Student: What is the target, and where does the binder sit on it?

Tutor: It is an Asp23/Gls24 family envelope stress response protein from Actinomycetota, or possibly one domain of it. The binder, a nanobody, covers a helix face, a neighbouring strand and the loop between them. All structures and outcomes here are computed rather than measured, so every verdict on binding is a prediction.

Student: Here is the target sequence: MKDDLKGEGVEISREAVATLAAQAASAVPGVAACQQKTVESITSRVKREFVHKGVKVEREDGSYRLSVYLRVCYGVNLPSLAYEVARKVKDYVEGLTEVAVDEVEVVIEDVEMPD

And here is the starting nanobody: QVQLVESGGGLVQPGGSLRLSCVASGFTAEDDVDYGMGWFRQAPGKEREGLSRISSDPSGYTSYSDSVKGRFTISRDNAKNTVYLQMNSLKPEDTAVYYCARFSFNLRTYIYRTYWGQGTQVTVSS

Here is the predicted structure of the unmutated complex.
Amino acid sequence: MKDDLKGEGVEISREAVATLAAQAASAVPGVAACQQKTVESITSRVKREFVHKGVKVEREDGSYRLSVYLRVCYGVNLPSLAYEVARKVKDYVEGLTEVAVDEVEVVIEDVEMPD
Amino acid sequence: QVQLVESGGGLVQPGGSLRLSCVASGFTAEDDVDYGMGWFRQAPGKEREGLSRISSDPSGYTSYSDSVKGRFTISRDNAKNTVYLQMNSLKPEDTAVYYCARFSFNLRTYIYRTYWGQGTQVTVSS
């Protein structure tokens, strides 16, 4: 007899969602890292948003809205990479959390220069 | 403002056919790129299931889940902003609410968004 109480349907933590999104984003060819460039900065909107592993997670009306912050490899086609990241993040997070992801924003914060 | 309206659902006997339509309207953002449309369904007590997708590029690439491959056909009429799902050889297991979806990506903001219709009921029963 396990719990018959699921609370809010076995809510997945926002940290877990961010981790899943970062994993999916990092698997896309051309992504060098999923991270926020201003890591030590806590100035903008810290209180109203959750950012973990370079992913901002918002939950509204029973669905997620995600922003994924990337460092990308030099020379990639940005619109194509951004689209593929967004698509893979949505599919992966939805598949594992069973919560709709209605929006994925891809933010290119940096380009890794060849050296 | 953005609206997807499904139609064509209803009651049909096993082995029968139905054709669903989905009309899209209100997509006016100039930097939004239509990456395709698709059909999904959700039966009582089950997770929403992707059935078919059709890309918006000139190839018109289509894909199908194994559960409907060979029985369902997706098609699109760009002049009417309409996507169709022809459903043949229907089975009681196909009973569900069927949803249309549109996949858009904004080239300025890099926001990928899925738009959903409100669904149309399909019931396969004798």

How do they meet?

Tutor: With each chain numbered sequentially, rather than by an antibody scheme, the binder's CDR3 residues Y110, Y112 and T114 form backbone hydrogen bonds with target V106, V104 and D102. Both tyrosines also reach the target helix. Each step is compared with the parent, meaning the best design so far.

Student: What does V33Y/Y35I in CDR1 do?

Tutor: It is predicted to boost binding, and becomes the parent. Binder position 33 has no steady target contact before or after, while I35 rests against target Y83 as the tyrosine did. Elsewhere, framework E47 gains a salt bridge to target R59 and contact with V99, and binder T114 adds a hydrogen bond to the backbone of target D102. Neither mutation can be credited alone.

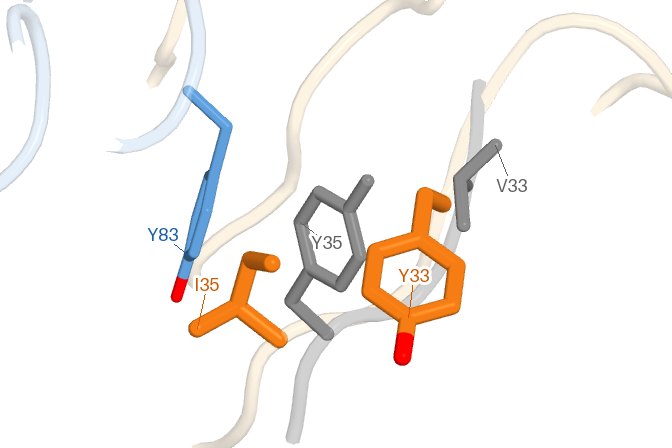
V33Y/Y35I is shown with target Y83, with old side chains in gray, new ones in orange and target residues in blue. Only one of the repeated predictions is pictured each time, with dashes for its possible hydrogen bonds; the description keeps to bonds found in a majority of the models.

Student: How about Y110G/I111T in CDR3?

Tutor: That is a large predicted loss, so the parent stays. Binder Y110 normally nestles among target L78, P79, A82, V106 and I108, while I111 lies against target E103 and E105. The variant cannot be placed reliably. Removing so much nonpolar surface is a plausible cause, though the two effects are not separated.

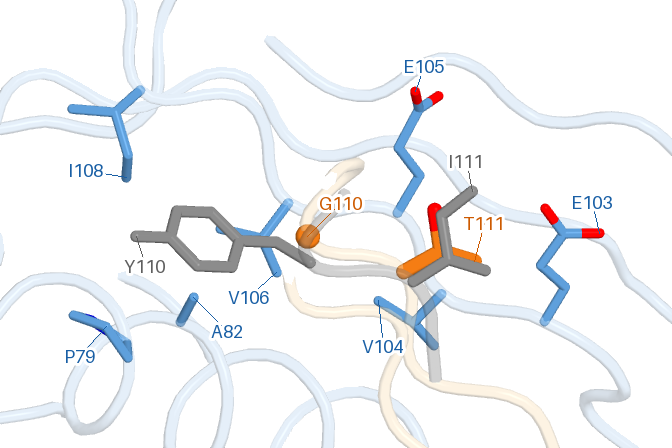
Y110G/I111T is shown with target P79, A82, E103, E105, V106 and I108.

Student: And Y110M by itself?

Tutor: Predicted binding is weaker, and the mutation is dropped. Methionine keeps the backbone hydrogen bond to target V106 and still touches A82, V106 and I108, but misses L78 and P79. A flexible hydrophobic chain seems to cover only part of the patch that the ring spans.

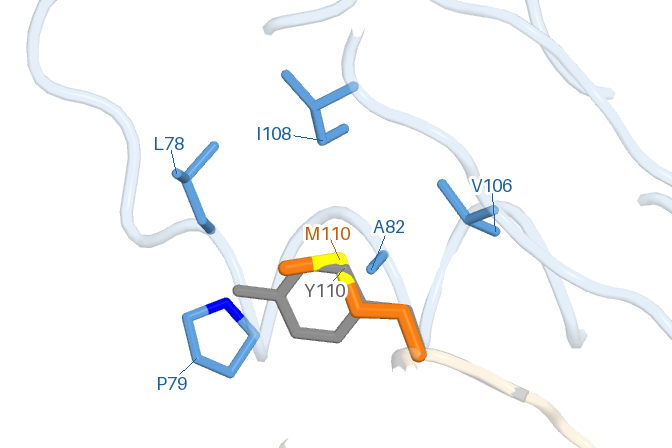
Y110M is shown with target L78, P79, A82, V106 and I108.

Student: What happens with I35G in CDR1?

Tutor: It brings a predicted gain and is carried forward. Glycine gives up the isoleucine's steady contact with target Y83, but binder Y33 now leans against that residue. Removing the side chain may give the loop the room or flexibility to bring the two rings together.

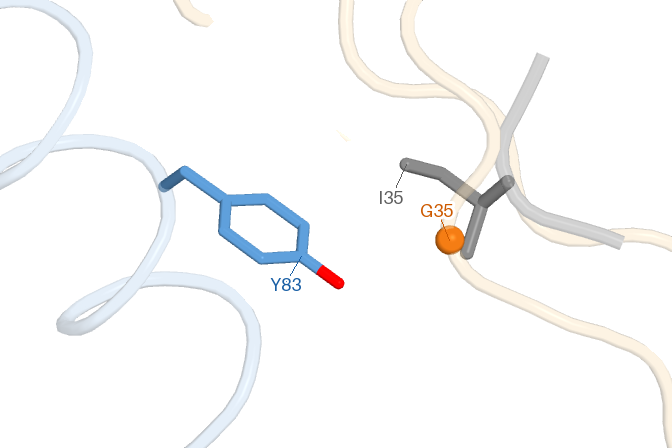
I35G is shown with target Y83.

Student: What about Y110I?

Tutor: It is predicted to diminish binding greatly, so Y110 stays. The tyrosine bridges the target's helix and strand, whereas the isoleucine variant has no trustworthy placement to inspect. Hydrophobicity alone appears insufficient: a short, branched side chain may lack the reach that methionine partly supplies.

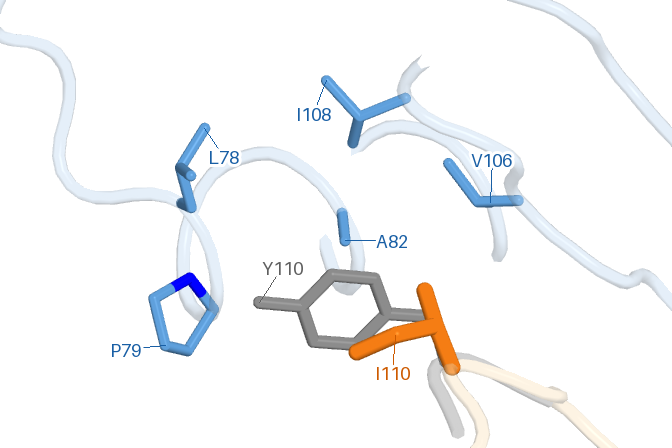
Y110I is shown with target L78, P79, A82, V106 and I108.

Student: How does R53I in CDR2 fare?

Tutor: Predicted binding is far weaker, and the parent is unchanged. Binder R53 forms salt bridges with target D91 and E94, despite the like charge of K90 nearby. Isoleucine cannot pair with those acids, which probably matters, although the variant's position on the target is too uncertain to confirm that.

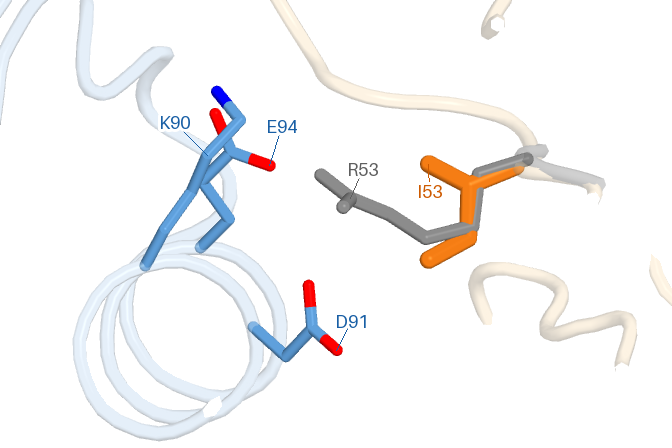
R53I is shown with target K90, D91 and E94, with the variant laid onto the parent's pose.

Student: And I111M in CDR3?

Tutor: A large predicted loss rules it out. Methionine touches target E103 and E105 just as isoleucine does. Binder R113 gains packing against target E103, and binder R53 is no longer close to target K90, so the contacts do not explain the result. One possibility is that isoleucine's branching better supports an extended backbone.

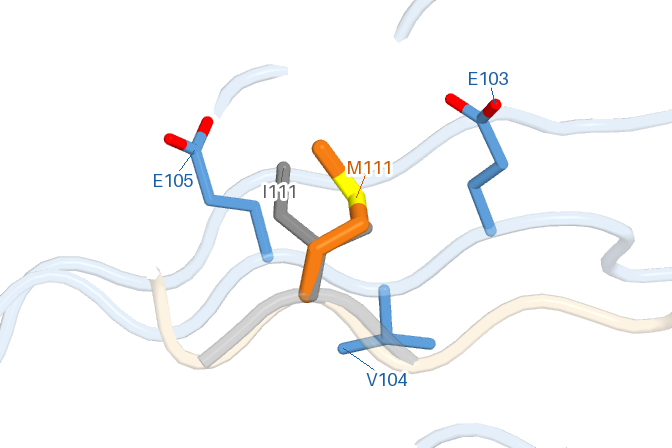
I111M is shown with target E103, V104 and E105.

Student: What does Y110V/Y112F do?

Tutor: The pair is predicted to diminish binding sharply and is not kept. Binder V110 retains only target V106, including the backbone bond. Binder Y112 touches target A86, R87 and K90 and bonds to the V104 backbone, whereas F112 meets only Y83. The nanobody shifts, and its Y33 loses target Y83. With both changed, the missing hydroxyl at 112 cannot be singled out.

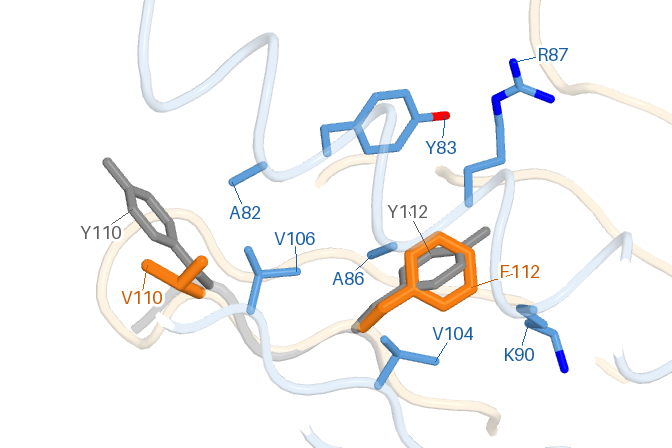
Y110V/Y112F is shown with target A82, Y83, A86, R87, K90, V104 and V106.

Student: What about Y112I alone?

Tutor: Predicted binding is much weaker, so Y112 remains. Isoleucine keeps the backbone bond to target V104 and touches A86, R87 and V104, but no longer reaches K90. Framework E49 gains contact with target E98. The long, flat ring may be needed to lie along the hydrocarbon part of that lysine.

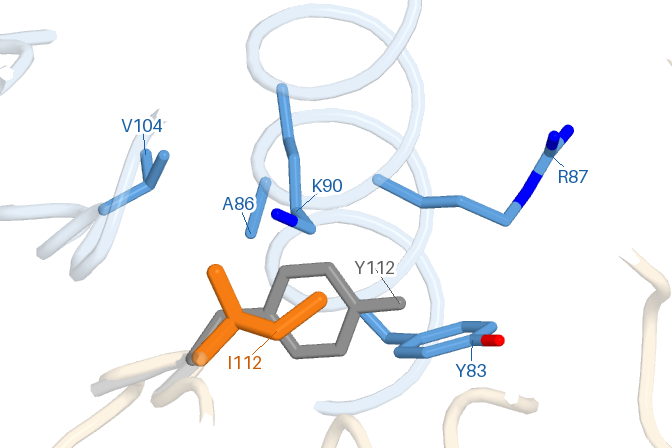
Y112I is shown with target Y83, A86, R87, K90 and V104.

Student: How does R53K/L107P compare?

Tutor: Predicted binding is stronger, making this the new parent. Binder K53 preserves the salt bridges to target D91 and E94, still near K90. In CDR3, position 107 only grazes target P79 as either leucine or proline. The backbone of binder D34 gains a hydrogen bond to target Y83. Lysine might fit better, or proline might stiffen the loop, but this step cannot distinguish them.

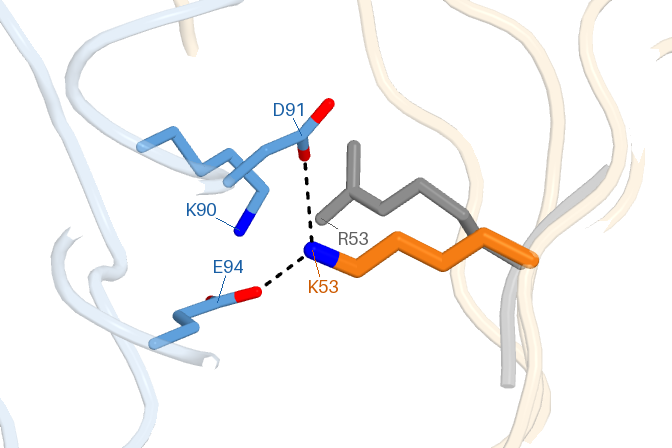
R53K is shown with target K90, D91 and E94.

Student: And Y112L?

Tutor: It gives a large predicted loss and is set aside. In this parent, Y112 contacts target Y83, A86, R87, K90 and V104. Leucine instead sits by A82, V106 and I108, where binder Y110 normally lies, and its backbone bond moves from target V104 to V106. As the nanobody shifts, its D34, F40 and E47 lose their respective contacts with target Y83, E94 and V99. The tyrosine may help hold the strands in register.

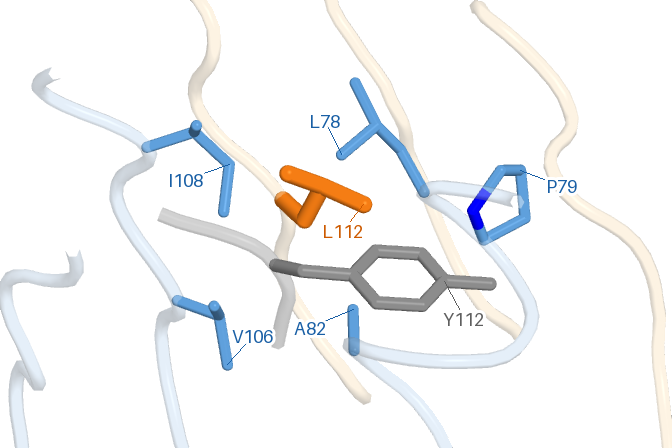
Y112L is shown with target L78, P79, A82, V106 and I108, with the parent laid onto the new pose.

Student: What happens with Y110S?

Tutor: Serine is predicted to diminish binding severely, so the parent stands. The nanobody adopts a different pose, with S110 touching only target I108 and bonding to its backbone instead of that of V106. A small polar group presumably cannot anchor CDR3 in this hydrophobic patch.

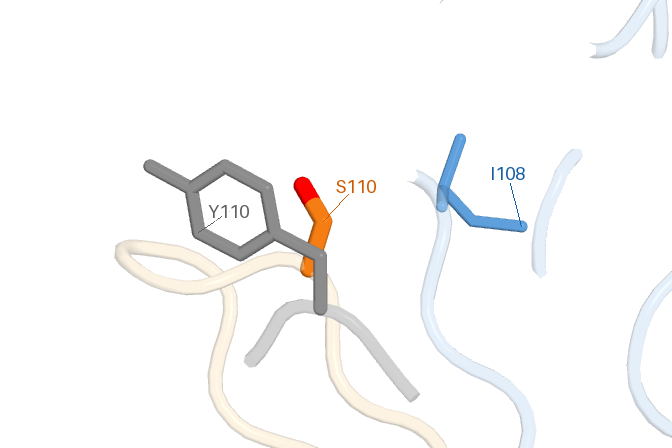
Y110S is shown with target I108, with the parent laid onto the new pose.

Student: How about Y33E/G35L in CDR1?

Tutor: Predicted binding is far weaker, and neither is kept. Binder Y33 lies against target P79 and Y83, while glutamate finds no lasting partner. L35 does touch target Y83, but binder D34 loses its backbone bond there, and framework F40 loses target E94 and A100. Losing the ring and crowding the loop could both contribute.

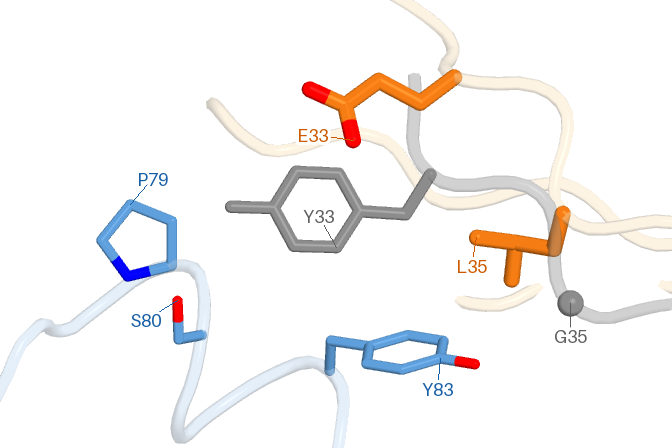
Y33E/G35L is shown with target P79, S80 and Y83.

Student: What does A29E/F103R do?

Tutor: It is a predicted loss, leaving the parent in place. Position 29 in CDR1 makes no steady contact either way. In CDR3, R103 touches target K90 as phenylalanine does, though a positive side chain may suit that lysine less. Binder D34 trades its backbone bond to target Y83 for another hydrogen bond and packing there, while F40 loses target E94 and A100. Either mutation could be responsible.

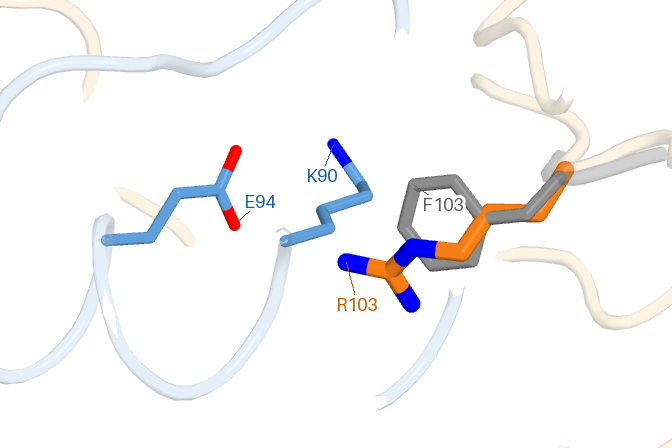
F103R is shown with target K90 and E94.

Student: And F105L/T114E in CDR3?

Tutor: The predicted loss is large, so both are dropped. Binder F105 covers target A82, Y83 and A86, whereas leucine meets only P79. Binder T114 hydrogen bonds to target K90 and the D102 backbone. In the variant's different pose, E114 touches target A86 and pairs with the V104 backbone. Losing either the aromatic cover or the threonine's bonds might unseat the loop.

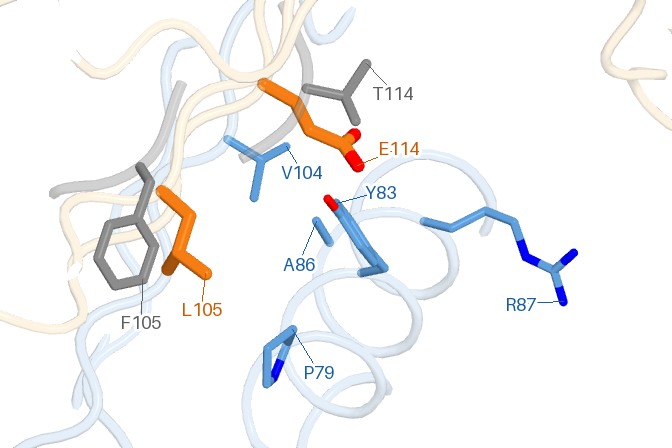
F105L/T114E is shown with target P79, Y83, A86, R87 and V104, with the parent laid onto the new pose.

Student: Which design ranks highest overall?

Tutor: The one carrying V33Y/Y35G/R53K/L107P relative to the start. Its predicted binding is far stronger than the starting nanobody's, and its interface is modelled with confidence.

Its sequence is: QVQLVESGGGLVQPGGSLRLSCVASGFTAEDDYDGGMGWFRQAPGKEREGLSKISSDPSGYTSYSDSVKGRFTISRDNAKNTVYLQMNSLKPEDTAVYYCARFSFNPRTYIYRTYWGQGTQVTVSS

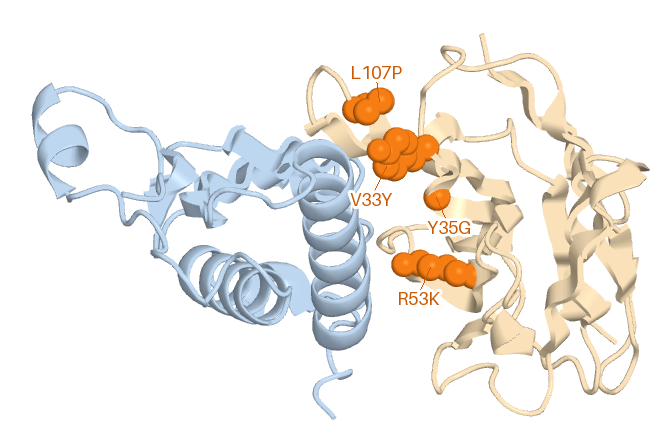
The whole final complex is shown with the target in pale blue, the binder in pale orange and side chains that differ from the start as orange spheres.

Student: So what does this target want from a binder?

Tutor: The predictions favor an extended CDR3 paired with the backbone of target D102, V104 and V106. They favor tyrosine at binder 110 for the hydrophobic patch between helix and strand, isoleucine at 111, and tyrosine at 112 reaching along the helix to target K90. Binder F105 and T114 look worth keeping, though they are only changed together.

Around that core, they favor a positive residue at binder 53 facing target D91 and E94, and glycine at 35, which seems to let binder Y33 meet target Y83. They disfavor smaller or nonaromatic side chains at 110 and 112, methionine at 111, and a hydrophobic replacement for the charge at 53.